Researcher: The target is the energy transducer TonB from Massilia: MKPSLGMLAASAMAAAVMAGCTQAPMAEQAAANPNATQQPVVNFASCQRPVYPPQALADKIEGTSTIGFLVGPDGKVIASKVYTSSGNASLDEAARSAISQCTFRPPSHKGKPAQAWIPVQYVWKMD

The starting minibinder is: QEEEEDEDSYYRYIKRFKNGIEAYLYYDDGDAYLVIVYGNWIIIVRGSKEIIERMYELLKLNLQ

Predicted complex (target, then binder):
């Protein structure tokens, strides 16, 4: 099964990752890949700092938002859409707005930078 | 091979697993982030340093 935007990573983080990786027979080394020395897929330092919404923090609300980001050939987010809500609109919006500011490594099509939707699951944990 | 960089706002480990999953650790003002990448999938987990590092260790054990 290919990983999808609807994956329930909110329950058990390690288990959710393990379930997703059962379809990932990639080579051990990125070195055999022409991308072995390139920048990370997402430059997380370029993102706006995600801030736990104060009311959600006070109410101890956790959750996972699944959000699609349309990333352009320059690596910047053009559009975003919440695919699956965390159950809390403030958590969804905080994740969406912060990640919208990230720079991504541009998606590729036939070796050229291209536009594509990239699914992101953002998991809010208190502790 | 893992990298450690940036002592200011962000601190990054990078681990590449045999199945092509990559994991990145970031630290920022008492928060921690585990960023997991496989293909065009990205999972970002925000939490305390303790829980994020524990999740990272579990990830390593399960992706051997």
């Amino acid at each position: 099964m290919k990983p999808s935007l609807g994956m329930l990573a909110a329950s058990a983080m390690a288990a959710a990752v393990m379930a997703g990786c059962t379809q990932a027979p990639m080579a051990e080394q990125a070195a055999a890949n022409p991308n072995a020395t390139q920048q990370p897929v997402v430059n997380f330092a370029s993102c706006q700092r995600p801030v736990y919404p104060p009311q959600a923090l006070a109410d101890k609300i956790e959750g996972t938002s699944t959000i699609g980001f349309l990333v352009g050939p320059d690596g910047k987010v053009i559009a975003s859409k919440v695919y699956t809500s965390s159950g809390n609109a403030s958590l969804d919006e905080a994740a969406r707005s912060a990640i919208s500011q990230c720079t991504f490594r541009p998606p590729s099509h036939k070796g050229k930078p291209a536009q594509a939707w990239i699914p992101v699951q953002y998991v809010w944990k208190m502790d | 091979q893992e990298e450690e960089e940036d002592e200011d706002s962000y601190y990054r480990y990078i681990k590449r697993f045999k199945n092509g999953i990559e994991a990145y650790l970031y630290y920022d003002d008492g928060d921690a982030y585990l960023v997991i990448v496989y293909g065009n999938w990205i999972i970002i987990v925000r939490g305390s340093k303790e829980i994020i590092e524990r999740m990272y260790e579990l990830l390593k054990l399960n992706l051997q």

Modeller: Every structure and binding outcome here is predicted rather than measured.

Researcher: Is the binder mutant with R12→L and I44→H worth synthesizing for tighter binding?

Modeller: No, it is predicted to bind worse. Binder R12 has no stable contact, but I44, on strand 4, pairs with the backbone of target Q121 and V123 and rests against target F44, V120 and Y122. The mutant cannot be placed reliably. Polar histidine may suit that greasy patch poorly, though neither change is isolated.

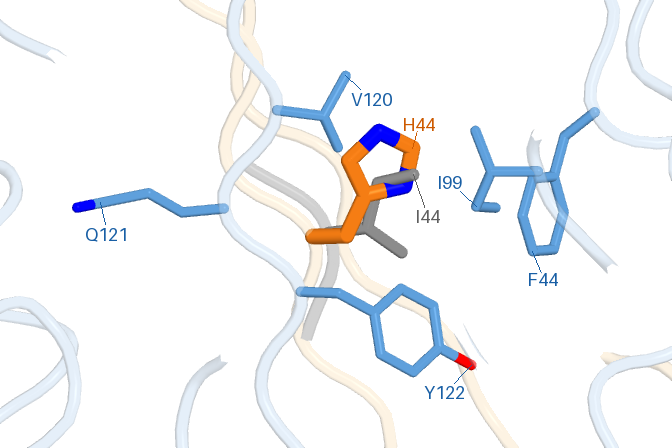
Binder I44→H near target F44, V120 and Y122, with the old side chain gray, the new one orange and target residues blue. Here and below, any dashes link polar atoms that lie close in one sampled model; only those that persist from model to model count as bonds in the text.

Researcher: Would L59→I raise or lower binding?

Modeller: Neither; predicted binding is about the same. Neither side chain holds onto the target from this helix position. The starting design remains the current lead.

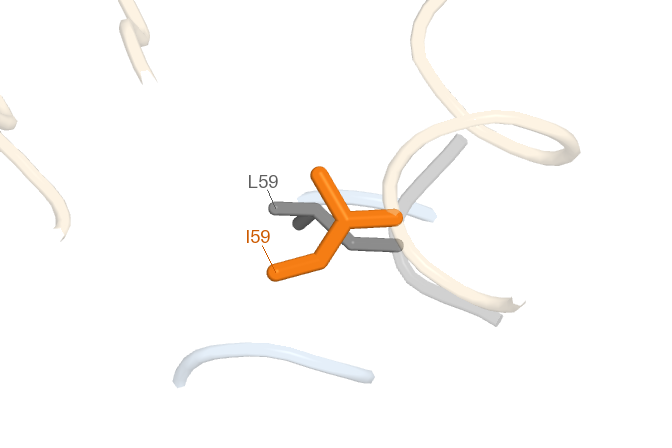
Binder L59→I, with no target residue close enough to draw.

Researcher: How do Y26→I and N62→Y affect binding?

Modeller: They leave modelled binding as is. Isoleucine meets target F44 as tyrosine does, and binder position 62 stays unengaged.

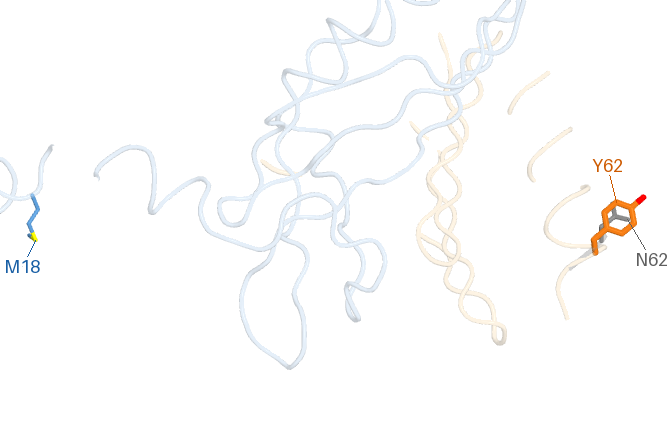
Binder N62→Y near target M18.

Researcher: Is Y38→F worth making?

Modeller: Probably not; predicted binding looks unchanged. With or without its hydroxyl, this ring makes no lasting target contact.

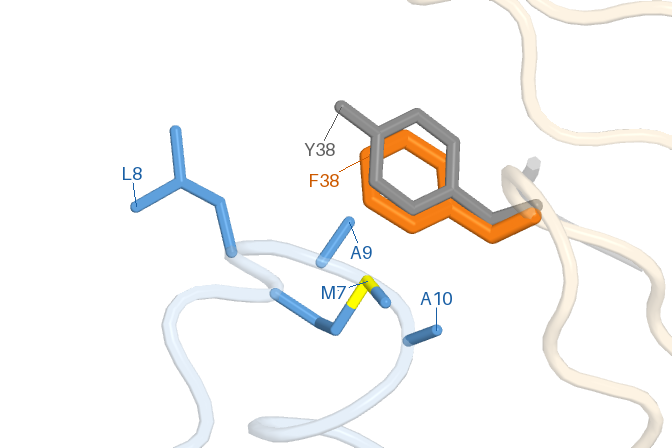
Binder Y38→F near target M7, L8, A9 and A10.

Researcher: Would R46→H raise or lower binding?

Modeller: Raise it, the prediction says. Both residues pair with the backbone of target V123 and K125 and touch Y122. Histidine gives up target Y52 and an extra hydrogen bond to the K125 backbone, but hydrogen-bonds to Y122 and lies against W124. Its compact ring plausibly fits these aromatics better. This mutant becomes the current lead.

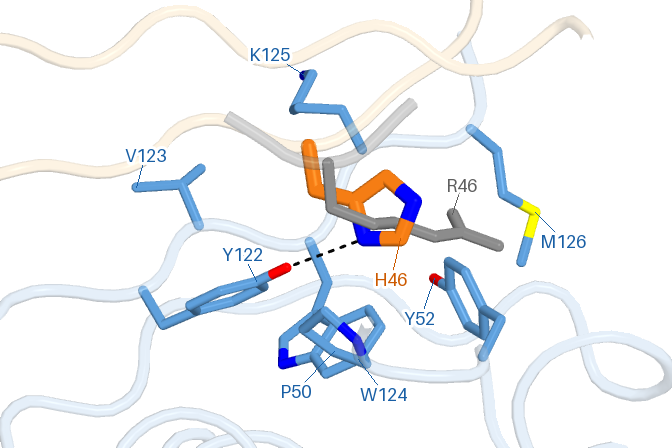
Binder R46→H among target Y52, Y122, W124 and K125.

Researcher: What does N40→L do to binding?

Modeller: It is expected to leave it as is. In this loop, asparagine grazes target I118 and P119, while leucine settles against I118 to no evident benefit.

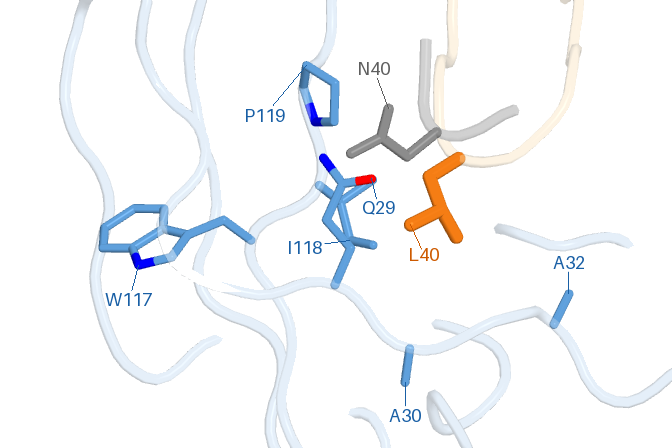
Binder N40→L near target W117, I118 and P119.

Researcher: Is Y11→L with G47→S worth synthesizing?

Modeller: Yes, likely; predicted binding improves. Binder position 11 stays off the target. Glycine only brushes target K125, whereas serine rests against it and hydrogen-bonds to its backbone. That may secure the end of strand 4, though the changes are not separated. Both join the current lead.

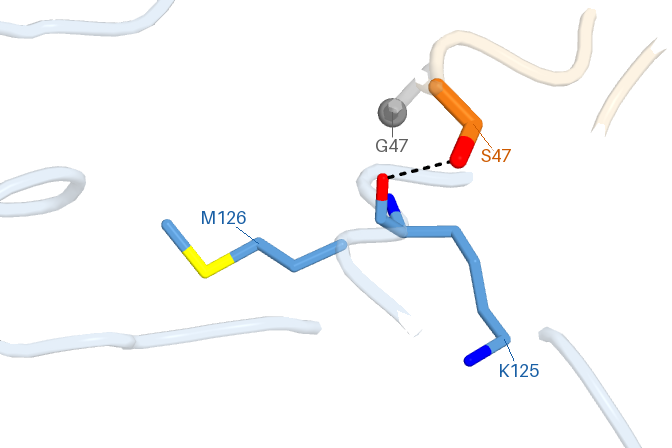
Binder G47→S beside target K125 and M126.

Researcher: Would Y38→F with I44→V raise or lower binding?

Modeller: Lower it, according to the prediction. Valine keeps the backbone pairing and still meets target F44 and Y122, but loses V120. Since Y38→F alone is neutral on an earlier lead, the shorter side chain at binder position 44 is the likelier cause.

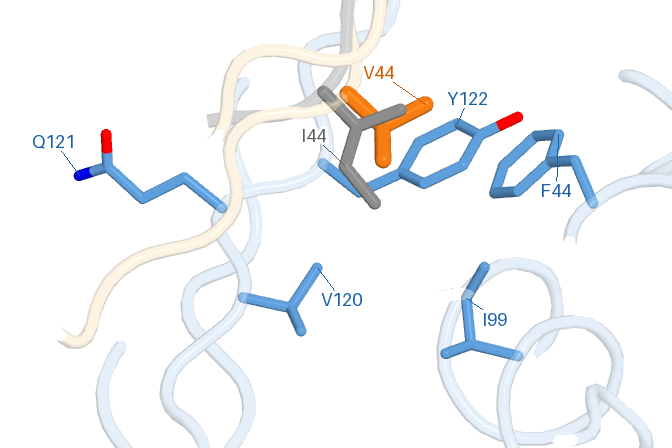
Binder I44→V near target F44, I99, V120 and Y122.

Researcher: How does S47→M affect binding?

Modeller: It erodes predicted binding. Methionine still touches target K125 but lacks serine's hydrogen bond to its backbone. New contacts form elsewhere, including with target R105, so the decline suggests that this bond matters.

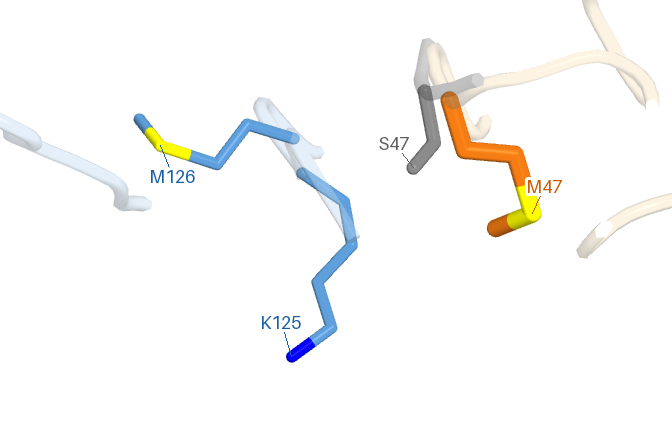
Binder S47→M beside target K125 and M126.

Researcher: Is N62→K worth making?

Modeller: Probably not; computed binding looks unchanged. Like asparagine and tyrosine, lysine finds no stable partner from this helix position.

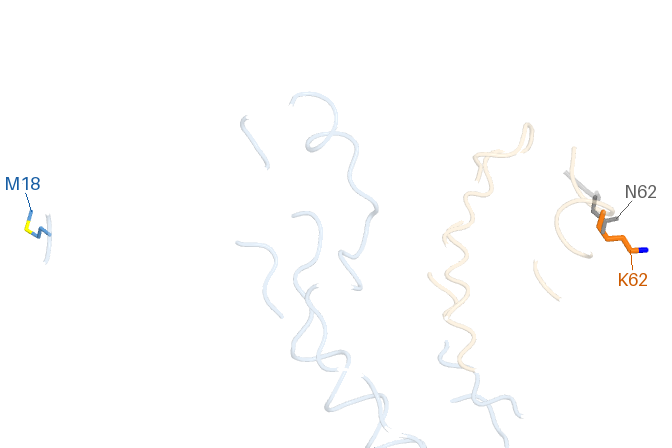
Binder N62→K near target M18.

Researcher: Relative to the current lead, would Y24→Q with Y33→F raise or lower binding?

Modeller: They are expected to raise it. Binder Y24 leans on target P40, while glutamine only skims P40, V42 and F44. At binder position 33, phenylalanine keeps target F44 and trades a hydrogen bond to the P50 backbone for nonpolar contact with that proline. Binder I44 also reaches target I99, and binder H46 reaches target P50. Closer hydrophobic seating may explain the gain, but neither change earns sole credit. Both are kept.

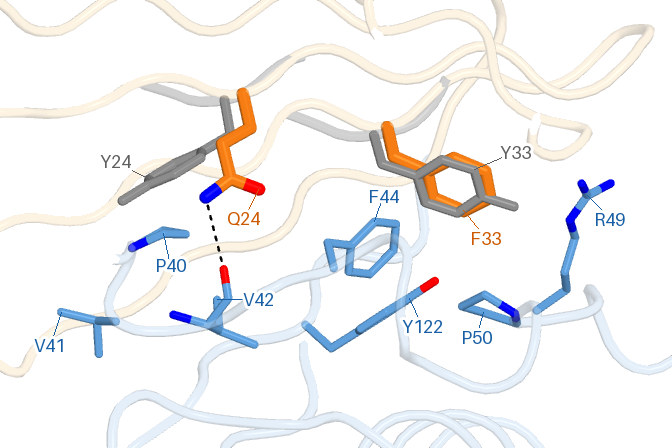
Binder Y33→F and Y24→Q near target P40, V42, F44 and P50.

Researcher: What do R16→G and I42→L do to binding?

Modeller: They weaken it in the model. Binder I42 nestles among target V41, V42, F104, I118 and V120; leucine loses V41 and I118. Binder position 16 is unengaged either way, but glycine could loosen its strand, so either change may be responsible.

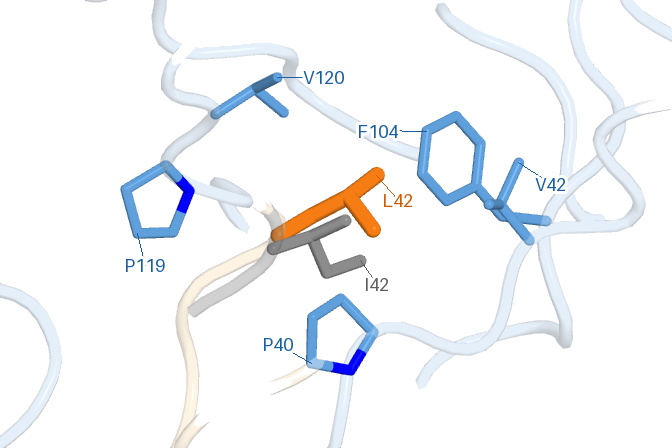
Binder I42→L near target V42, F104 and V120.

Researcher: Is I42→W worth synthesizing?

Modeller: No, it is predicted to bind far worse. Tryptophan keeps the backbone pairing but exchanges target V41 and V42 for P40, and binder Y10 leaves target A45. The bulky ring probably pushes the binder into a poorer position.

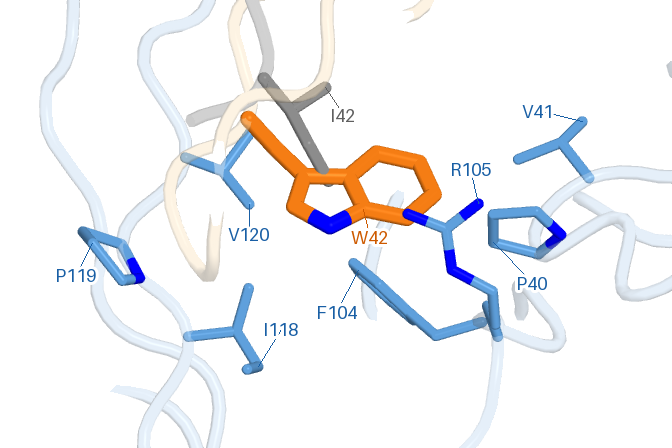
Binder I42→W near target P40, F104, I118 and V120.

Researcher: Would E22→L raise or lower binding?

Modeller: Raise it, by prediction. Glutamate only grazes target P40 and leucine has no lasting contact, so although the binder shifts, the contacts do not explain the gain. The change joins the current lead.

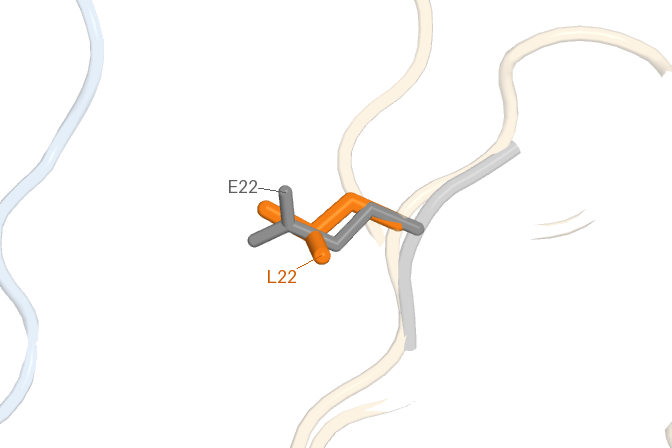
Binder E22→L, with no target residue close enough to draw.

Researcher: How do I36→V and I51→V affect binding?

Modeller: They erode modelled binding. On the helix, binder I51 touches target K125 and D127, while valine reaches only D127. Binder position 36 stays off the target, but trimming it might disturb the fold. Their effects cannot be separated.

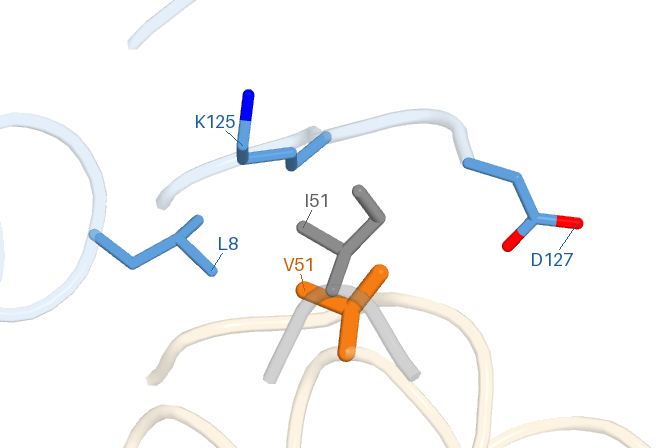
Binder I51→V near target L8, K125 and D127.

Researcher: Is M55→A worth making?

Modeller: No, predicted binding is far worse. Methionine merely brushes target K125, and alanine target M13, which explains little. However, binder Y10 loses target A45 and R49, so methionine may support the binder's shape or seating.

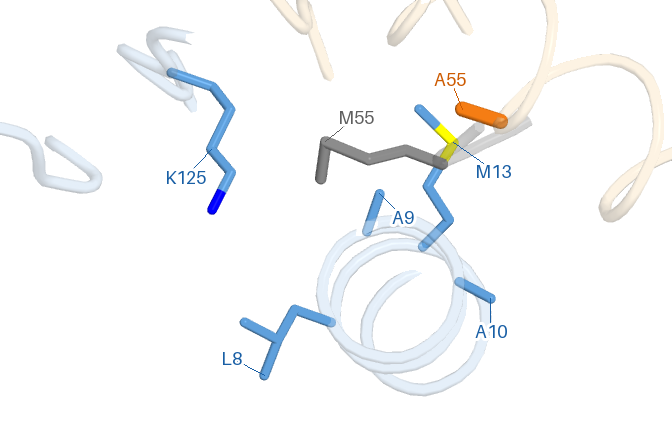
Binder M55→A near target L8, M13 and K125.

Researcher: Would I42→Y with L63→I raise or lower binding?

Modeller: They are predicted to lower it sharply. Tyrosine keeps isoleucine's contacts and adds others, including target F104 and hydrogen bonds to the backbone of P40 and V42, yet binder Y10 loses target R49. Binder position 63 stays unengaged. The tryptophan result hints that a large ring fits poorly, though L63→I may contribute.

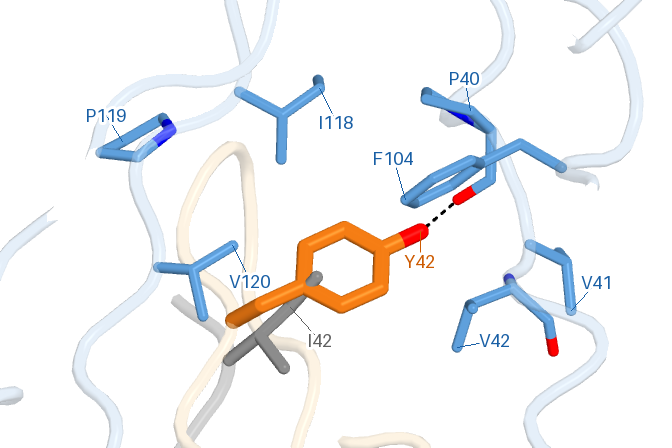
Binder I42→Y near target P40, V42, F104 and I118.

Researcher: What does L63→P do to binding?

Modeller: It greatly erodes predicted binding. Neither residue holds the target, so direct contacts do not explain it. Proline may distort the backbone just past the helix; the binder shifts and its Y10 loses target R49.

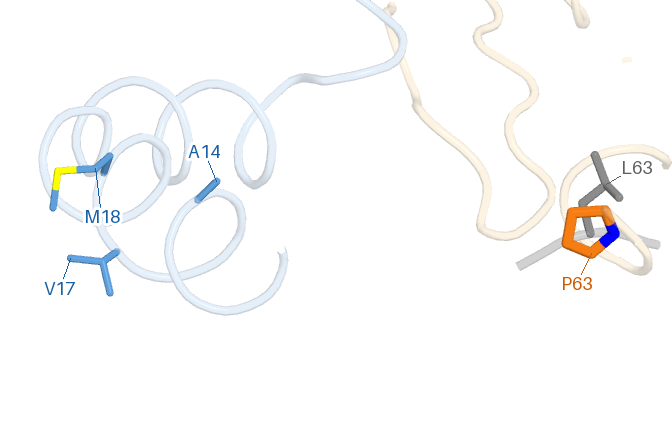
Binder L63→P near target A14, V17 and M18.

Researcher: Which design is best overall?

Modeller: The one carrying Y11→L, E22→L, Y24→Q, Y33→F, R46→H and G47→S. It is predicted to bind far better than the start, with a confidently modelled interface.

Its sequence is: QEEEEDEDSYLRYIKRFKNGILAQLYYDDGDAFLVIVYGNWIIIVHSSKEIIERMYELLKLNLQ

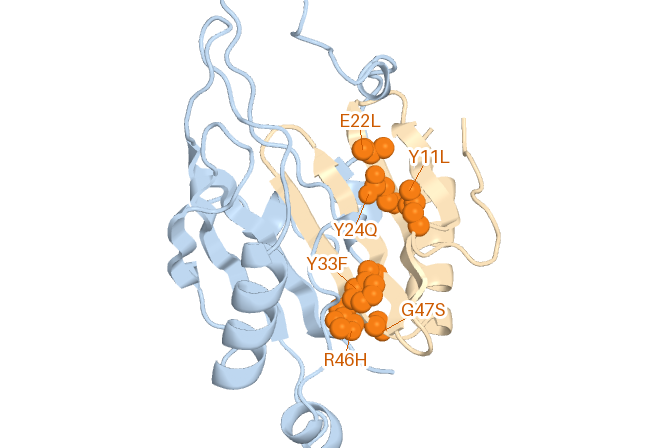
The final complex, with the target pale blue, the binder pale orange and side chains that differ from the start as orange spheres.

Researcher: What does this target want from a binder?

Modeller: The predictions favor a strand that pairs with the backbone of target Q121, V123 and K125 through binder positions 42, 44 and 46. Isoleucine suits position 42, against target V42, I118 and V120, and position 44, against target F44, I99, V120 and Y122. Further along, they favor compact hydrogen-bonding side chains: histidine at 46 for target Y122, and serine at 47 for the target K125 backbone.

Beside that strand, binder Y26, F33 and V35 cover target F44 with nonpolar surface. Binder D28 forms a salt bridge with target R49, binder Y10 rests on target A45 and R49, and binder I51 meets target K125 and D127. Away from the main contacts, the predictions favor leucine at binder position 22 and methionine at 55.

They disfavor large aromatics at binder position 42, methionine at 47, alanine at 55 and proline at 63. Less certainly, because these come paired with other changes, they also disfavor leucine at 42, histidine or valine at 44, and valine at 51.